Our target is a VOC family protein from Actinomycetes. The site we are looking at is a patch of strands and adjoining loops, with many acidic residues and a few hydrophobic ones.

Here is the target: MTAYVDNITVDCADPWALAQFWTEVTGRPVGEDDQPGDPEIGITLDSGVTLLFIAVPEPKAGKNRLHLCLTPDNGTRDEEVERLLGLGATLHSDHRREDGSGWAVLQDPEGNEFCVLRSKAEKA

And here is our starting binder, a nanobody: QVQLVESGGGLVQPGGSLRLSCAASGREFSDSTTYSMAWFRQAPGQGLEAVATIFVAYGQIYYADSVKGRFTISRDNSKNTLYLQMNSLRAEDTAVYYCAASLVLPGYRRYWGQGTLVTVSS

Here is the predicted structure of the unmutated complex.
């Protein structure tokens, strides 16, 4: 007996605001009927997995022990890092090397860590 | 096929109370597939507003700030009926109230009822 991932749930303070950042990351929209103030906002990815943002009263405490790793579709890793910083991400730690290898760890507007890897073109 | 049918709307004076019901049915609807059930409302000329949500997996409940302390969302033991107890009603609570359910079948999907009208007026 096995399972598959239906959705990845992100507990957060403001699902609408946080989801707006992740629409820019993924290029996918929030659900058609979703509104500001909805405690449950979904972004369905091309894979069929939903990023599901859920309002909770508890604040983040410490580093997340699960994080997304992103491969940019177009351009370079470093271009994507700069784009995301301009959209409200922050640089958490930098593991990029002079030979172009490595990754950057960013945080989304609610402090969730995620990685930006070399793009598809850079890995080719 | 999931069906959601609201009832209990009507005309009530300011300060009054109403209890809305939402009967859920369909072979895909069950406790094992239901992620959340919720009440939304739409006042004339406005967008949808989330009023109250039960996240079934964790038993957590969310209320909009505008209704906290006045409205109570609940489910019966059979978990086929969602309720909204609305107390201390105000004119600004006038809206069509919709029941919604979010299910995780292969994939995540939200289903909607057709709505029930609540009018708060003297």
């Amino acid at each position: 007996m096995t399972a598959y991932v239906d959705n990845i749930t992100v507990d957060c303070a403001d699902p609408w605001a946080l989801a707006q950042f992740w629409t820019e990351v993924t290029g996918r929209p929030v659900g058609e009927d979703d509104q500001p103030g909805d405690p449950e906002i979904g972004i369905t990815l091309d894979s069929g997995v939903t990023l599901l943002f859920i309002a909770v009263p508890e604040p983040k405490a410490g580093k997340n022990r699960l994080h997304l790793c992103l491969t940019p579709d177009n351009g370079t890793r470093d271009e994507e890092v700069e784009r995301l910083l301009g959209l409200g991400a922050t640089l958490h730690s930098d593991h990029r090397r002079e030979d172009g290898s490595g990754w950057a760890v960013l945080q989304d507007p609610e402090g969730n860590e995620f990685c930006v890897l070399r793009s598809k073109a850079e890995k080719a | 096929q999931v069906q959601l049918v609201e009832s209990g709307g009507g005309l009530v004076q300011p300060g009054g109370s109403l209890r809305l019901s939402c009967a859920a049915s369909g072979r895909e609807f069950s406790d094992s597939t239901t992620y959340s059930m919720a009440w939304f409302r739409q006042a004339p000329g406005q967008g949808l507003e989330a009023v109250a949500t039960i996240f079934v997996a964790y038993g957590q409940i969310y209320y909009a700030d505008s209704v906290k302390g006045r409205f109570t969302i609940s489910r019966d033991n059979s978990k086929n009926t969602l309720y909204l107890q609305m107390n201390s009603l105000r004119a600004e609570d006038t809206a069509v109230y919709y029941c919604a359910a979010s299910l995780v079948l292969p994939g995540y999907r939200r289903y909607w009822g057709q709505g029930t009208l609540v009018t708060v007026s003297s």

Numbering runs sequentially along each chain, with no antibody scheme. Every structure and outcome comes from comparing computed models, and nothing is measured. Each trial mutates the best binder so far, which I call the template.

We begin with Q60R, in CDR2: a better binder, by prediction. The glutamine only grazes the target's V56 and E58. Arginine, longer and positively charged, lies against V56 and forms a salt bridge with E58, which probably explains the gain. This becomes the template.

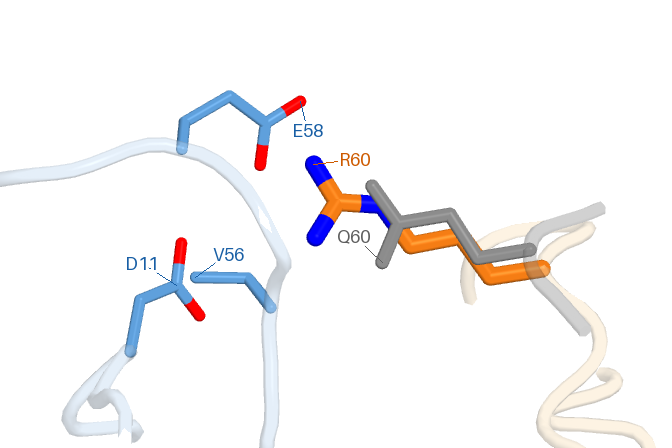
Q60R beside target D11, V56 and E58, with the old side chain gray, the new one orange and the target's residues blue. These views use one predicted model apiece and draw its polar contacts as dashes; the text goes by what most predictions agree on, which may be fewer bonds.

Next is S102H/R110N, in CDR3, and predicted affinity is badly compromised. In the template, S102 hydrogen-bonds to target E40, while R110 pairs with target D34, D38 and E40. The variant has no reliable docked structure, and we cannot divide the blame between its mutations.

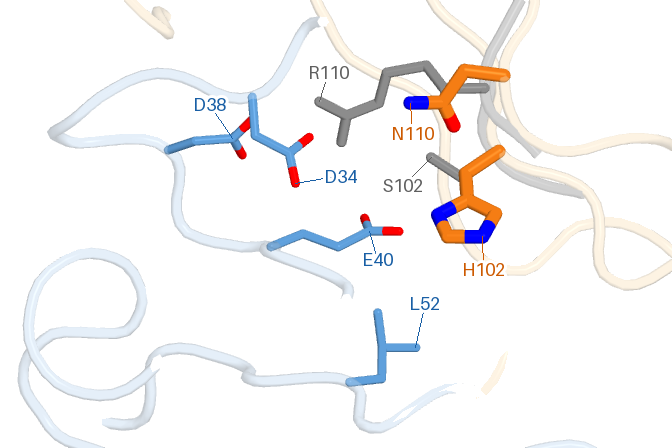
S102H/R110N laid onto the template's pose, with target D34, D38, E40 and L52.

Against the template, V104Y is predicted to lose on affinity. This CDR3 valine rests against target D6. Tyrosine may be too large for the space, though the modelled complex is too uncertain to show it.

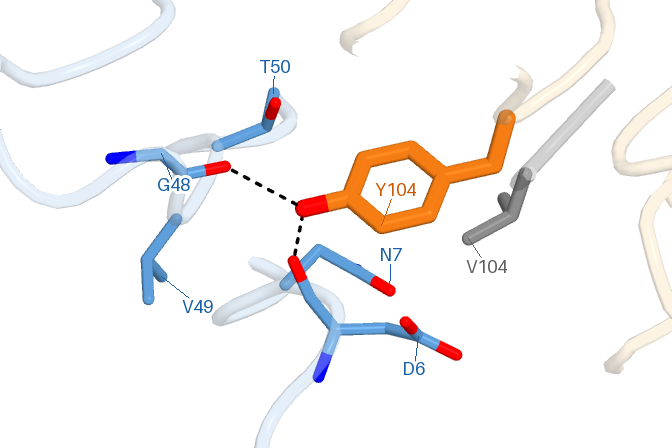
V104Y near target D6, N7 and T50.

With F55L, computed binding strength seems far lower. The CDR2 phenylalanine covers target P39, E40 and I54, and with leucine no convincing arrangement emerges. Both are hydrophobic, so I suspect the broad, flat ring is what matters.

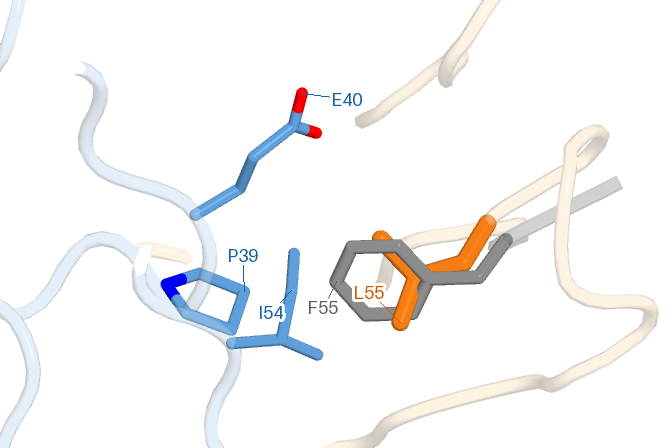
F55L with target P39, E40 and I54.

Now S36D, in CDR1: a much worse binder in the model. The serine hydrogen-bonds to target E40. Aspartate would put one negative charge beside another, a plausible reason the variant cannot be placed with confidence.

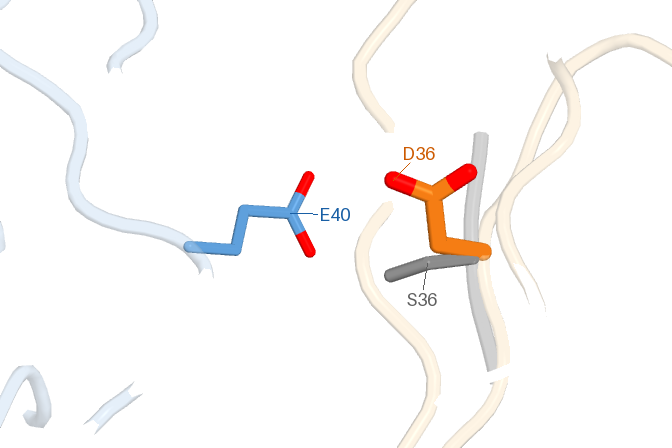
S36D beside target E40.

For T53L/R60W, expected affinity is severely compromised. In CDR2, T53 just brushes target P39, and R60 holds the salt bridge to target E58. Added bulk or lost charge could be responsible, but the docking is unreliable and neither mutation is isolated.

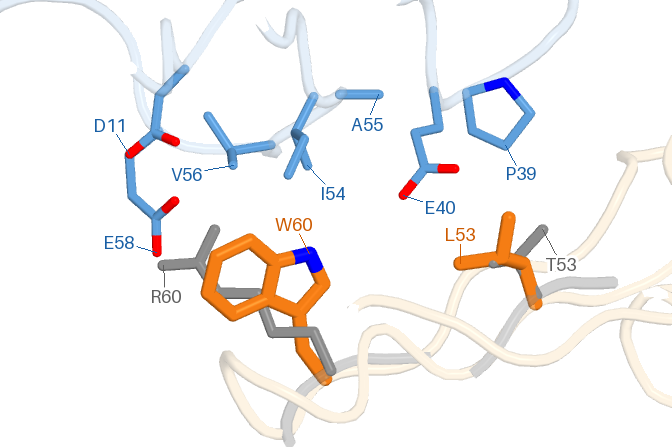
T53L/R60W among target residues including P39, I54, V56 and E58.

The Y58Q/R110K variant wins on predicted affinity by a wide margin, and we carry both mutations forward. In CDR2, glutamine keeps the tyrosine's hydrogen bond to target T9. In CDR3, lysine keeps the salt bridge to target D34 but gives up those to D38 and E40.

Other contacts shift too. Binder A50 now meets target P39, and binder L105 meets target Y4 and D6. Meanwhile binder F40 leaves target D38, and binder Y62 and Y108 lose hydrogen bonds to the target's G37 backbone and E40, respectively. These exchanges don't readily explain so large a gain, and neither mutation can take the credit alone.

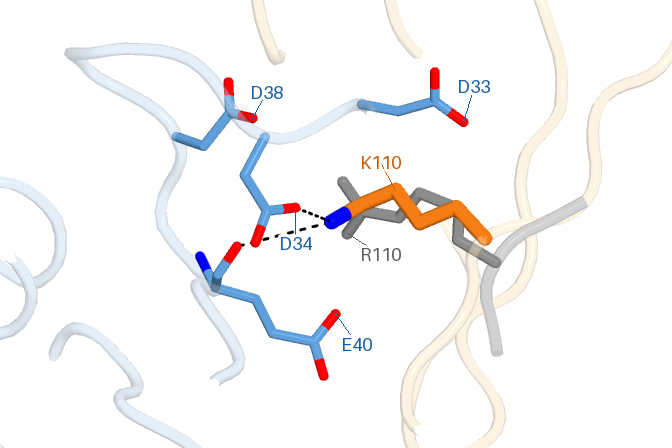
R110K with target D33, D34, D38 and E40.

For Y108Q, modelled binding looks far weaker than the template's. This CDR3 tyrosine lies across target G31, D34, E40, G42, T50 and L52, hydrogen-bonds to D34, and makes a backbone hydrogen bond with target T44. Glutamine yields no dependable complex, presumably because it cannot cover that surface.

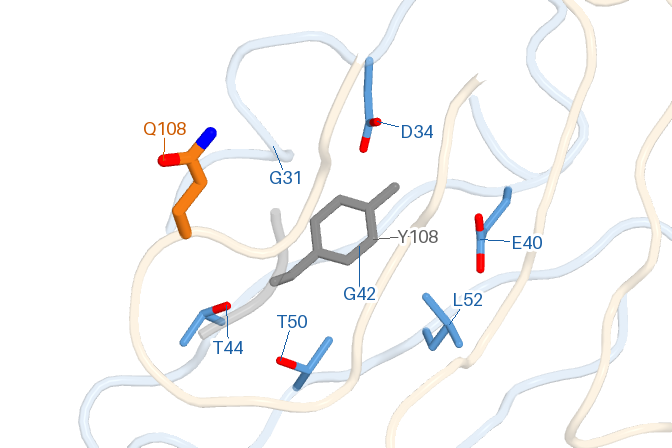
Y108Q laid onto the template's pose, with target residues including D34, T44, T50 and L52.

Then S36H: a far worse binder, as computed. The serine's hydrogen bond to target E40 gives way to an uncertain pose. Histidine can also donate a hydrogen bond, so its size may be the trouble.

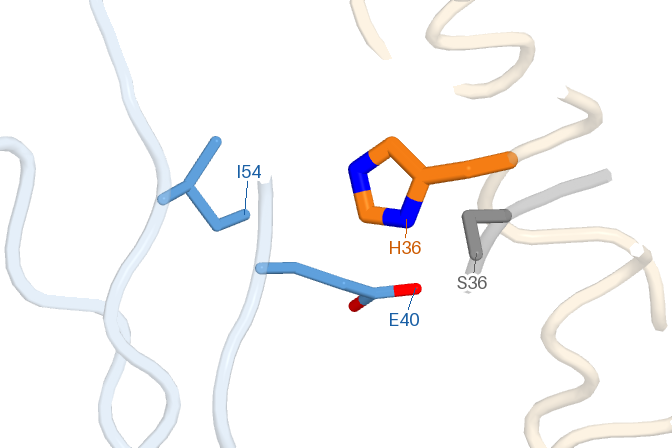
S36H near target E40 and I54.

With R60Y, predicted affinity is compromised. Tyrosine hydrogen-bonds to the backbone of target A55, and binder V104 picks up target L52, but arginine's contacts with target V56 and E58 are gone. The salt bridge appears to be worth more than its replacements.

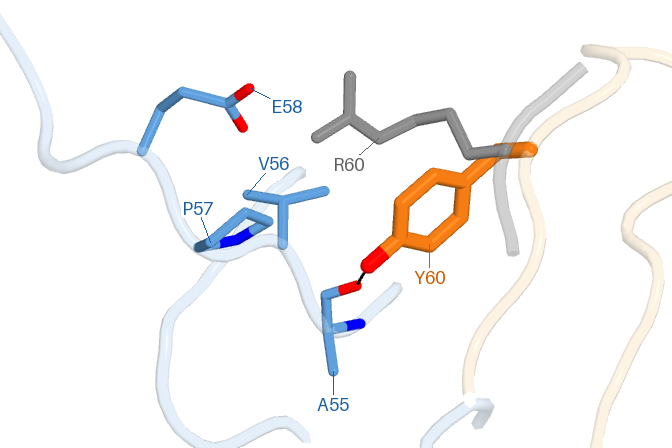
R60Y alongside target A55, V56, P57 and E58.

Against the template, S36R loses heavily on expected affinity. You might think arginine would suit target E40, the serine's partner, yet no trustworthy complex forms in the model. Acidic, aromatic and basic replacements all fare badly, which suggests a tight space suited to a small hydroxyl.

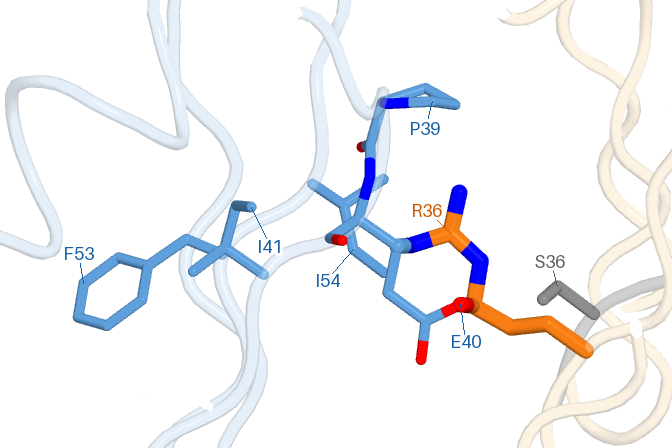
S36R among target residues including P39, E40 and I54.

Computed binding strength for S102Y seems much lower. This serine also hydrogen-bonds to target E40. Tyrosine has a hydroxyl, but at the far end of a bulky ring, which may be why the binder finds no clear seat.

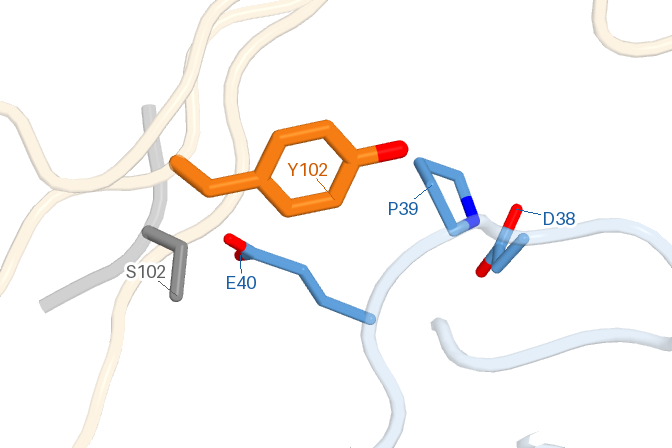
S102Y with target D38, P39 and E40.

Take F55Y/L105K: a much poorer binder, the prediction says. One mutation adds a hydroxyl to the ring over target P39, E40 and I54. The other puts a charge where CDR3's leucine touches target Y4 and D6. The resulting pose is doubtful, and either could be at fault.

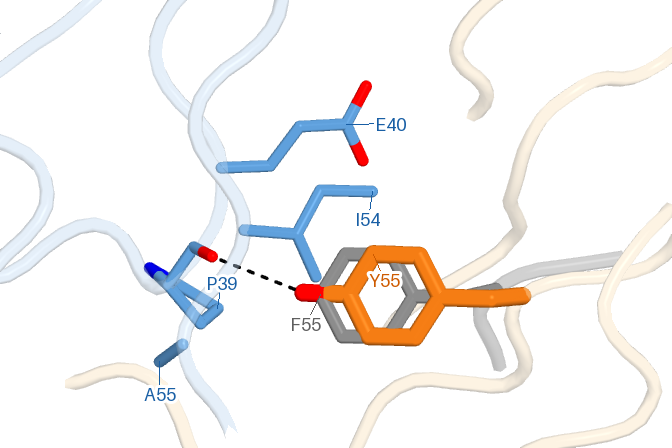
F55Y with target P39, E40, I54 and A55.

For Y35K, in CDR1, predicted affinity is improved. The tyrosine leans on target N7 and L52. Lysine keeps the L52 contact, hydrogen-bonds to N7, and lies against target D6, forming a salt bridge. Its hydrocarbon stem and charged tip seem to suit this mixed surface, and the variant becomes our template.

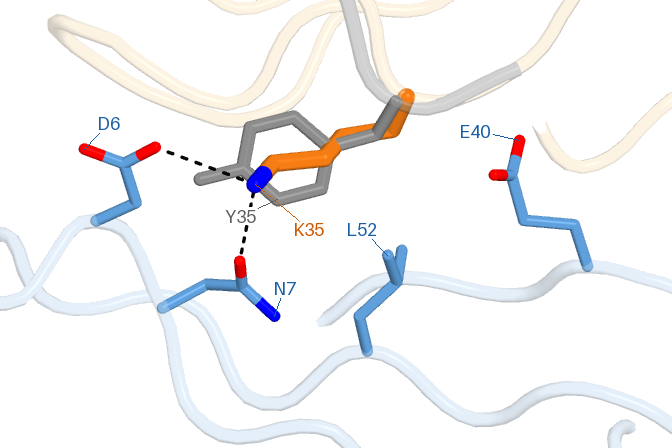
Y35K with target D6, N7, E40 and L52.

Against that template, Y108F loses by a long way on modelled affinity. The ring still contacts target G42, T50 and L52, now touches E40, and the backbone bond to T44 survives. But the hydrogen bond to target D34 disappears, along with packing against G31, D34 and I41, and binder V104 slips off target N7. The hydroxyl probably anchors this part of CDR3.

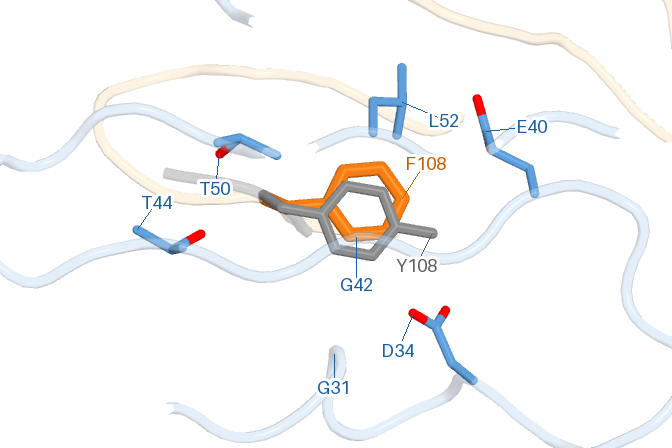
Y108F among target residues including G31, D34, T44 and L52.

With S102F, expected binding appears far weaker, and the binder's placement is unresolved. Phenylalanine cannot make serine's hydrogen bond to target E40. Since tyrosine also does badly here, crowding is a likely common cause.

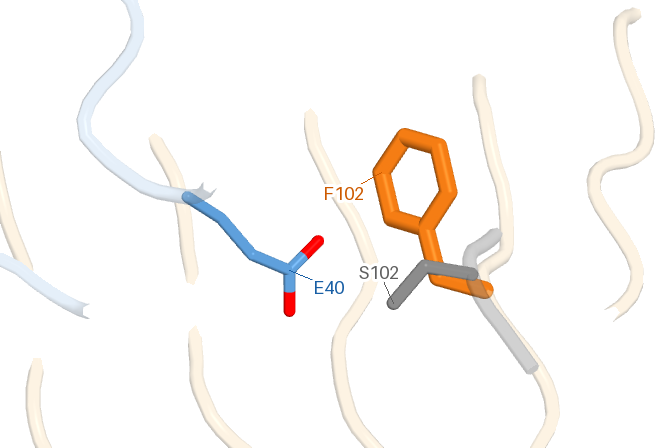
S102F laid onto the template's pose, beside target E40.

Now K35T/V104L: predicted to be a much worse binder. Threonine keeps target L52 and hydrogen-bonds to E40, but drops lysine's bonds to D6 and N7. Leucine keeps target N7 and T50 while losing D6. Elsewhere, binder F40 and L48 gain contact with target D38 and Q35. Binder Y108 trades packing against target D34 and T50 for a hydrogen bond to E40, and binder W112 loses its hydrogen bond to target D33. The looser hold on target D6 may matter, though we cannot separate the mutations.

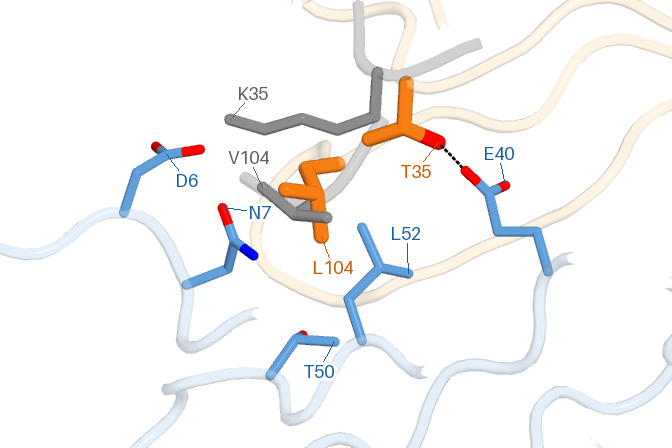
K35T/V104L with target D6, N7, E40, T50 and L52.

For L105D, predicted affinity is essentially unaltered, so the template stays. Leucine's contacts with target Y4 and D6 vanish, and aspartate finds no lasting partner. Binder Y108 gains a hydrogen bond to target E40 and leaves I41, while binder V104 leaves target N7. Apparently the leucine's packing adds little, or the shifts offset its loss.

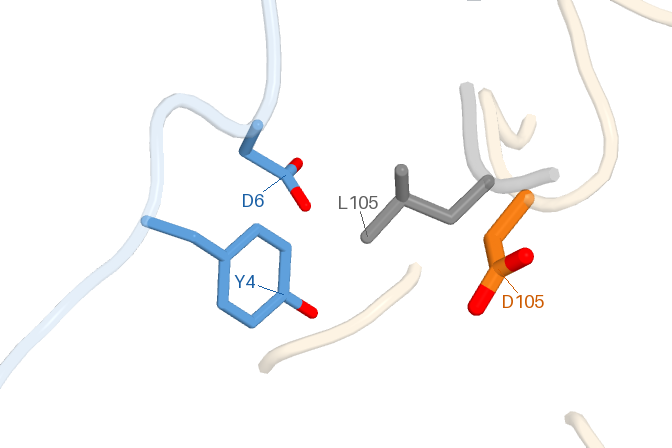
L105D near target Y4 and D6.

The best design overall, then, carries Y35K/Y58Q/Q60R/R110K. Its interface is modelled with confidence, and it is predicted to bind far better than the start.

Here is its sequence: QVQLVESGGGLVQPGGSLRLSCAASGREFSDSTTKSMAWFRQAPGQGLEAVATIFVAQGRIYYADSVKGRFTISRDNSKNTLYLQMNSLRAEDTAVYYCAASLVLPGYRKYWGQGTLVTVSS

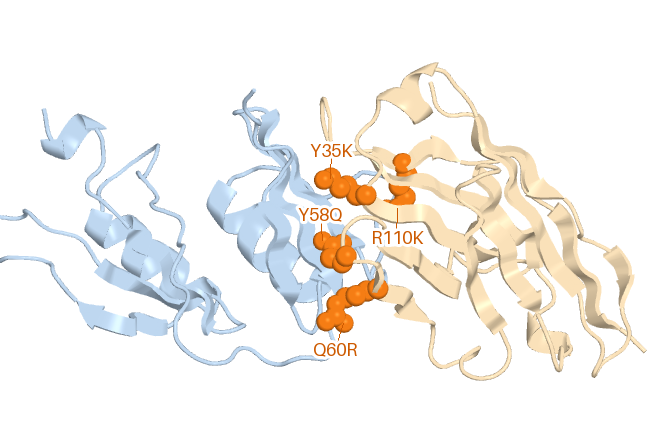
The whole final complex, with the target pale blue, the binder pale orange and the side chains that differ from the start as orange spheres.

So what does this target want? The predictions favor positive charges placed opposite particular acids: binder K35 at target D6, binder R60 at target E58, and binder K110 at target D34, although K110 is tested only together with Q58.

They favor two aromatic anchors. One is phenylalanine at binder position 55, over target P39, E40 and I54. The other is tyrosine at binder position 108, lying on target T50 and L52 with its hydroxyl available for D34. They also favor small serines at binder positions 36 and 102, both hydrogen-bonded to target E40, and a compact valine at binder position 104. Binder Y62 and W112 contribute contacts but are never varied, and position 105 tolerates aspartate.

What the predictions tell us to avoid is bulk at either serine, an acid at 36, tyrosine at 104, giving up the charge at 60, or trimming either aromatic anchor. Even on this acidic surface, a positive charge seems to help only where there is room for it.